Client: What surface of the target does this binder cover?

Consultant: A patch of prolines and other nonpolar side chains, bordered by arginines, on a MoaD/ThiS family protein from Actinomycetota. Every structure and binding effect we discuss is computed, not measured.

Client: Here is the target: MTATVRVPTPLRTATDGAATVEAEGTTLRGVLDDLERQHPGIAERLLDDSGDLRRFVNIFVEDEDVRFQNGLDMAVPDGSTVSIIPAVAGGSTDDGV

And the starting minibinder, 84 residues long: SLFRRLRELAEKIMRDLVLSKDQRNMMEWLIAYASEGIANGGRLSEEIQEEMSALMRIILEEDIGPFHDEFKALFREFEEERRQ

The predicted pose of the binder on its target:
Amino acid sequence: MTATVRVPTPLRTATDGAATVEAEGTTLRGVLDDLERQHPGIAERLLDDSGDLRRFVNIFVEDEDVRFQNGLDMAVPDGSTVSIIPAVAGGSTDDGV
Amino acid sequence: SLFRRLRELAEKIMRDLVLSKDQRNMMEWLIAYASEGIANGGRLSEEIQEEMSALMRIILEEDIGPFHDEFKALFREFEEERRQ
């Protein structure tokens, strides 16, 4: 299963400048693990010491915000687009206000 | 330029404050966005500007000590310029 990962500007130093990377996995965790294998150092920018997404980072699988699904265990269909972006402060999180 | 001032401020914050890992990563992300703006002659796509705006809003909620007012002023300049 292959997903297209859209890499934001801050992570492109880890992907040698690539704006998109093909990654394999059936869950978001698997996709991120494969992304780290291909480009060591990228997971540190996405995940905290507990293995959770950093609070200023959000990921969408297609148009689905992973925080409202199974988080890193969210299924990633073949051919899906995985988008990594900064989280929106305030209006998007009930407790972030 | 505004991007050079933002990069310089983020670098100063990282040098002068003890930051959490999240806070340090936020500054590194901001530096990367600002550096791209500098390399592109002060222009960034609307998509990248929105990403940068979102990041700066998160940073304003952090405890960045004496740099808060300066950062907020640059954020206001950034928002005003991209809205026009």

Rate the binder change E51Q: does it help, hurt, or stay neutral?

Consultant: Neutral, by prediction. Glutamate on helix 3 rests against target P86; glutamine keeps that contact and adds I85, without evident benefit. The start remains our working design, the best so far, on which each round builds.

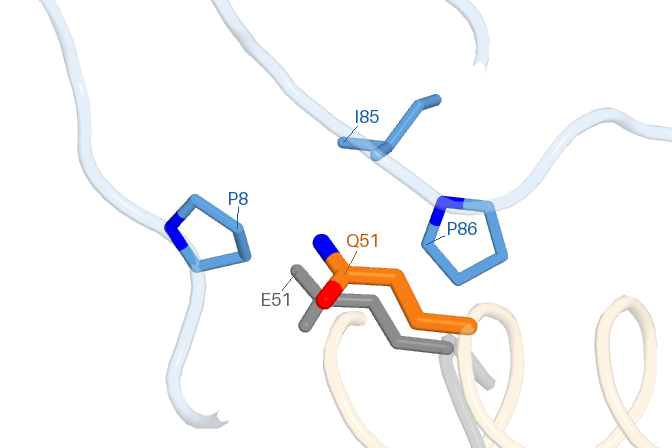
E51Q beside target I85 and P86, with the old side chain gray, the new one orange and target residues blue. Dashes in these pictures mark polar contacts in a single prediction; the description keeps to bonds found in a majority of the models.

Client: Would I58N be a stronger or weaker candidate?

Consultant: Stronger, the predictions say, so it carries forward. Isoleucine on helix 3 touches target F56 and A87. Asparagine keeps F56, reaches A89 and hydrogen bonds to the A87 backbone, suggesting that this loop suits a polar partner.

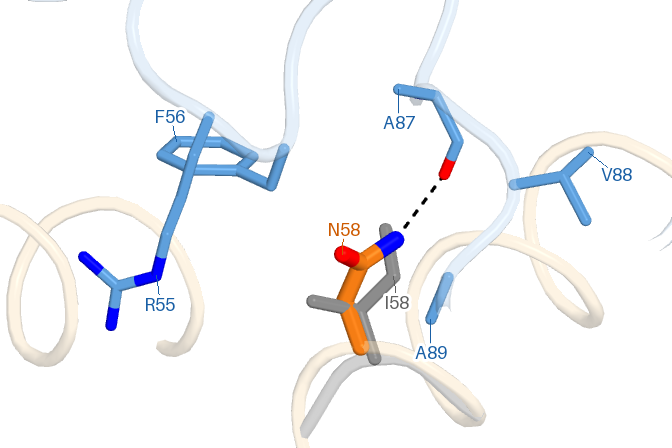
I58N with target F56, A87 and A89.

Client: How does N25L compare with the working design?

Consultant: It is predicted to outperform it, and is kept. On helix 2, leucine gives up asparagine's hydrogen bond to target E44 but meets R45 as well as R54 and F56. The aromatic ring and arginine stems probably favor a nonpolar neighbor. Binder K21 also switches its salt bridge from target D49 to E44.

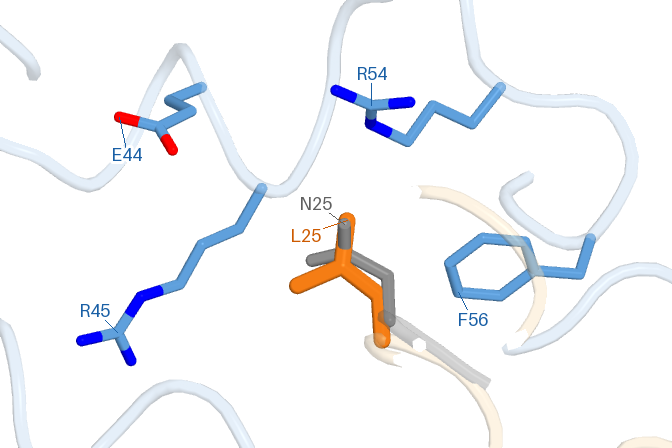
N25L among target E44, R45, R54 and F56.

Client: Do K21D and G37A make a better or worse binder?

Consultant: Neither; predicted binding stays comparable, and we keep neither change. Both lie on helix 2. Aspartate loses the bridge to target E44 and sits near negatively charged D49, while position 37 makes no lasting contact either way. That bridge seems dispensable.

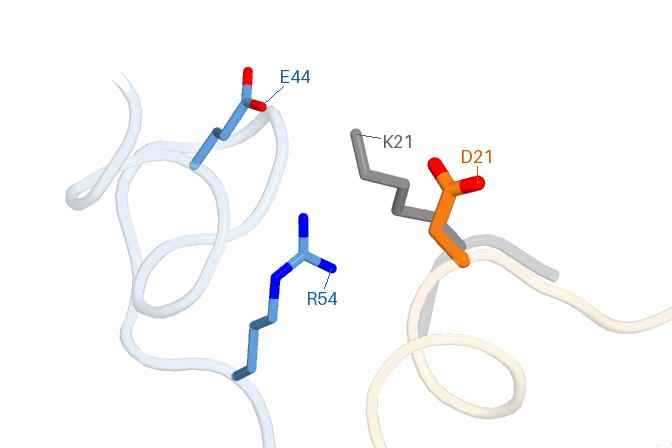
K21D near target E44 and R54.

Client: Are A32G, M52F and K72Y bad news for binding?

Consultant: Neither good nor bad, as modelled, so the working design stands. Glycine loosens alanine's contact with target P10, position 52 stays off the interface, and tyrosine on helix 4 reaches target V97. Small effects may cancel.

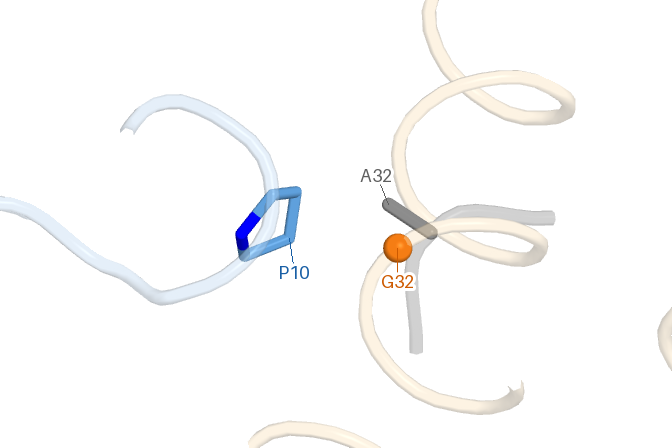
A32G beside target P10.

Client: What is the net effect of L25H, W29Y and E62A?

Consultant: A large predicted loss, so they are dropped. In the working design, L25 touches target R45, R54 and F56; W29 spans target P10, L11, F56, V57 and P86; and E62 pairs with target R55. The variant cannot be placed reliably. Shrinking the tryptophan is a plausible cause, but no change is isolated.

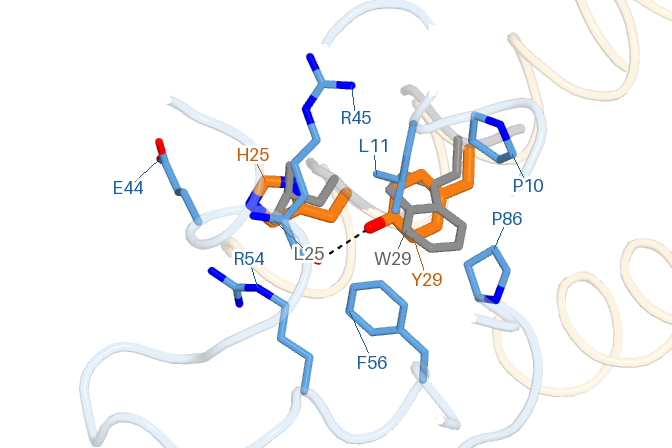
W29Y and L25H with target P10, L11, F56 and P86.

Client: Do A32K and E47A help, hurt, or neither?

Consultant: Neither, by prediction, and they are set aside. Lysine keeps alanine's contact with target P10 and hydrogen bonds to its backbone and to T13, but approaches positive R45. Binder position 47 loses its salt bridge to target R6, perhaps offsetting any gain.

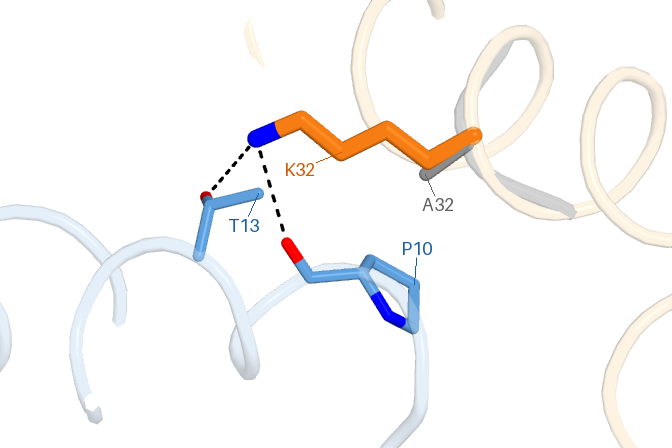
A32K with target P10 and T13.

Client: Is K21W with M26D a stronger or weaker candidate?

Consultant: Far weaker in the predictions, and discarded. The binder sits differently: tryptophan finds no lasting partner where lysine paired with target E44, and position 26 leaves target R55 and F56 to hydrogen bond with T9. A charge may be poorly tolerated against F56, though either change could contribute.

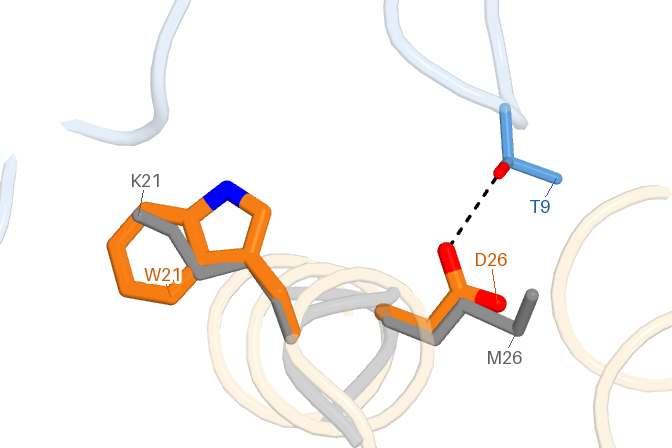
M26D and K21W with target T9, the old binder laid onto the new pose.

Client: How do K21E and L25I compare with the working design?

Consultant: They are expected to underperform it, so it stands. Glutamate swaps the bridge with target E44 for one with R54, near like-charged D49. Isoleucine keeps target R54 and F56 but loses R45. Since aspartate at 21 is tolerated, isoleucine's different branching is a suspect, though unproven.

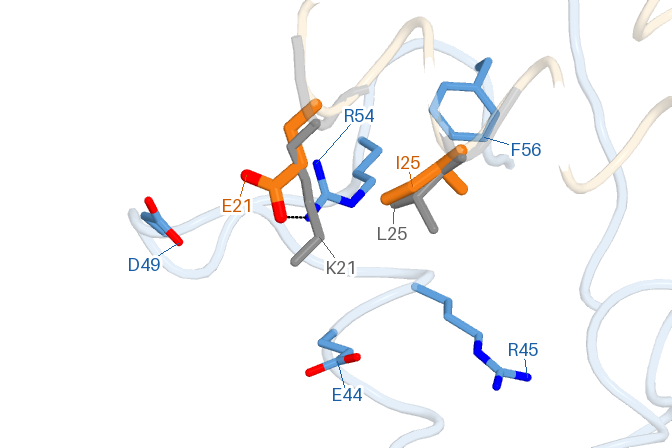
L25I and K21E with target R45, D49, R54 and F56.

Client: Does R57M make a better or worse binder?

Consultant: A comparable one, as computed, so arginine stays. Either side chain on helix 3 only grazes target A89. Elsewhere, binder E36 gains a hydrogen bond to target T9, while binder L25 loses target R45.

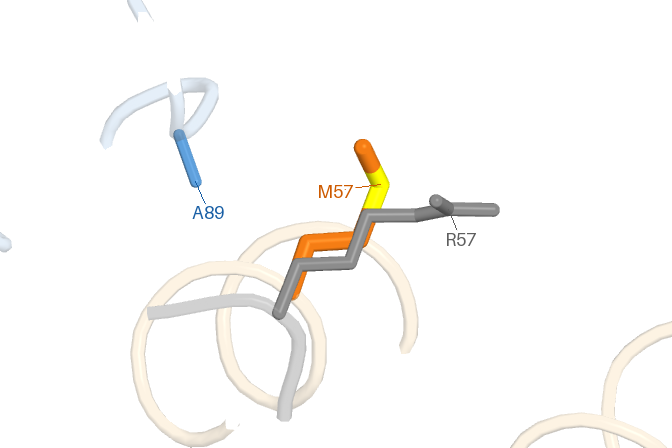
R57M near target A89.

Client: Are E50F and E61R bad news?

Consultant: No, they are predicted good news, and both carry forward. On helix 3, phenylalanine settles against target V88, where glutamate had no steady partner; position 61 just brushes target A89 either way. Covering the valine may help, but the two changes are not separated.

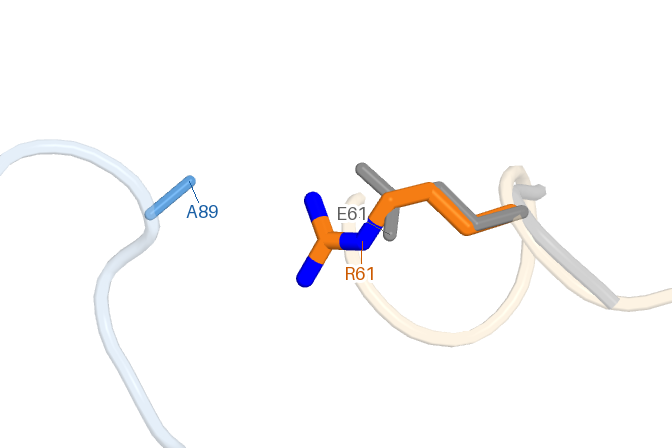
E61R near target A89.

Client: What is the net effect of S20A and A54M?

Consultant: A net loss in modelled binding, so neither stays. Loop position 20 loses a faint touch on target R55, while methionine adds target V88 to alanine's contact with P86. These contacts don't readily explain the loss.

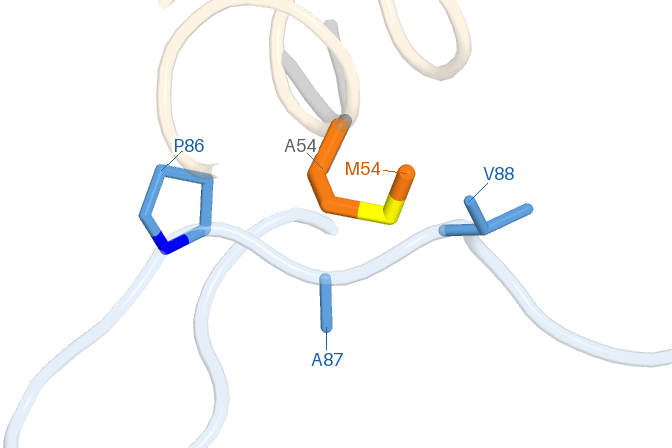
A54M with target P86, A87 and V88.

Client: How would you rate Y33F with E51P?

Consultant: It is predicted to hurt badly, and is dropped. Phenylalanine retains tyrosine's contacts with target T9, P10 and P86, but proline loses target I85. Binder E47 and F50 also part from target R6 and V88. Proline, lacking a backbone hydrogen bond donor, may distort helix 3.

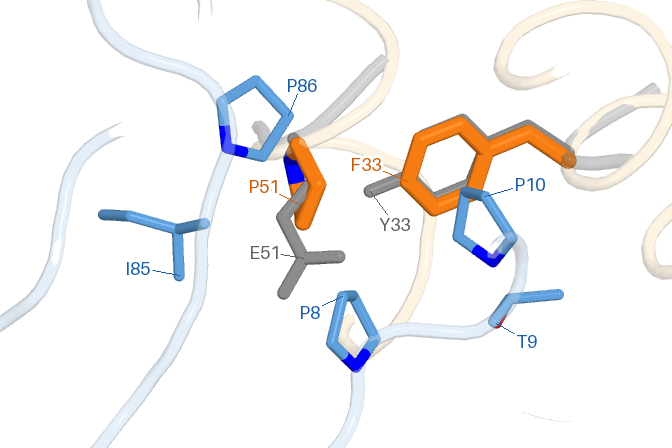
Y33F and E51P with target T9, P10, I85 and P86.

Client: Would I48D, E51Q and K72R give a stronger or weaker candidate?

Consultant: Stronger, by prediction, and all three join the working design. Aspartate on helix 3 hydrogen bonds to target T9, which isoleucine only skimmed, while binder E36 loses its own bond there. Glutamine keeps target I85 and P86. Binder R72 now grazes target V97, and binder L60 rests against it. E51Q alone was neutral earlier, so the new hydrogen bond is a plausible, unisolated contributor.

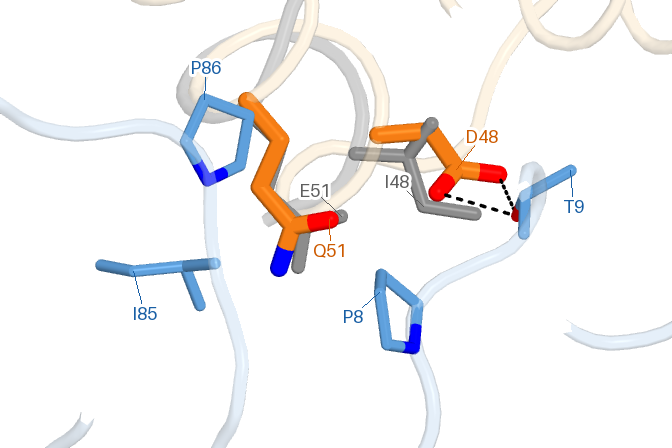
E51Q and I48D with target T9, I85 and P86.

Client: Evaluate D22K, L25F and N58G against the working design.

Consultant: They are predicted to fall far below it, and are discarded. No dependable bound arrangement emerges. Binder D22 paired with target R54 and R55, which would probably repel lysine. Phenylalanine may crowd leucine's place by target F56, and glycine lacks the side chain that bonded to target A87.

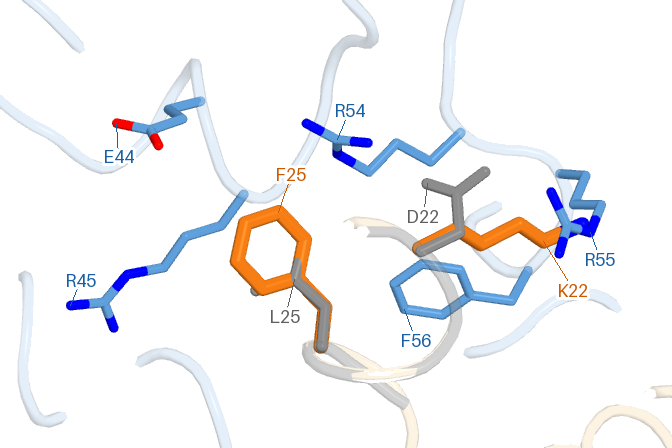
L25F and D22K with target R54, R55 and F56, the variant laid onto the earlier design's pose.

Client: Do A32G, Q51D and L55Q make a better or worse binder?

Consultant: A worse one, as modelled, so none is kept. Glycine slackens the contact with target P10, and aspartate loses target I85. Glutamine adds target F56 to leucine's contact with P86, but its polar tip may suit that oily patch poorly.

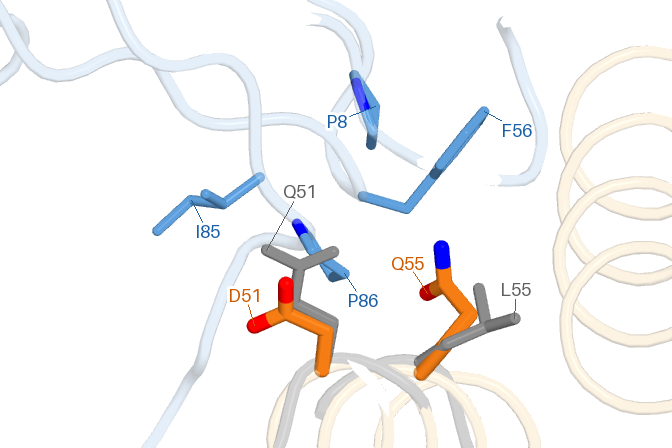
Q51D and L55Q with target F56, I85 and P86.

Client: Are K21H, Q51M and R57H bad news?

Consultant: Yes, predicted binding falls, and the working design stands. Position 21 moves from target R54 to E44, and methionine keeps target I85 and P86. Binder position 57 loses a salt bridge it now makes with target D95, and binder Y33 loses target P86; either loss could matter.

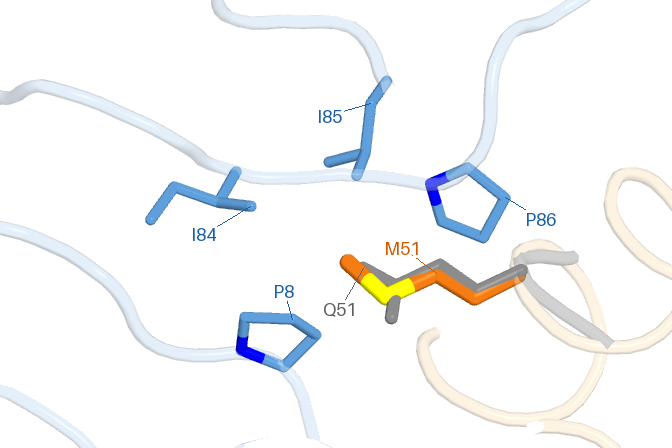
Q51M with target P8, I85 and P86.

Client: Which design ranks best overall?

Consultant: The one carrying N25L, I48D, E50F, E51Q, I58N, E61R and K72R. It is predicted to bind far better than the start, with a confidently modelled interface: SLFRRLRELAEKIMRDLVLSKDQRLMMEWLIAYASEGIANGGRLSEEDQFQMSALMRNILREDIGPFHDEFRALFREFEEERRQ

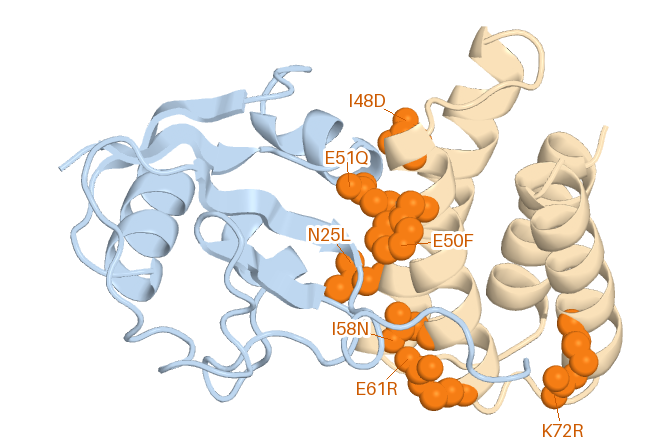
The final complex, target pale blue and binder pale orange, with side chains that differ from the start as orange spheres.

Client: So what does this target want from a binder?

Consultant: The predictions favor a nonpolar center, with binder L25, M26, W29, Y33 and L55 covering the patch around target P10, F56 and P86. Around it, they favor acidic D22 and E62 facing the target's R54 and R55 loop, and hydrogen bonds from N58 and D48 to the target's A87 backbone and T9. At the edge, binder F50 covers target V88 and binder R57 pairs with target D95. Leucine at 25 and asparagine at 58 have the cleanest support, since each helps as a lone change.

They disfavor variants with a positive charge at binder position 22, an acid at 26, a smaller ring at 29, proline at 51 or a replacement for L25, though each of those warnings comes from changes made in combination.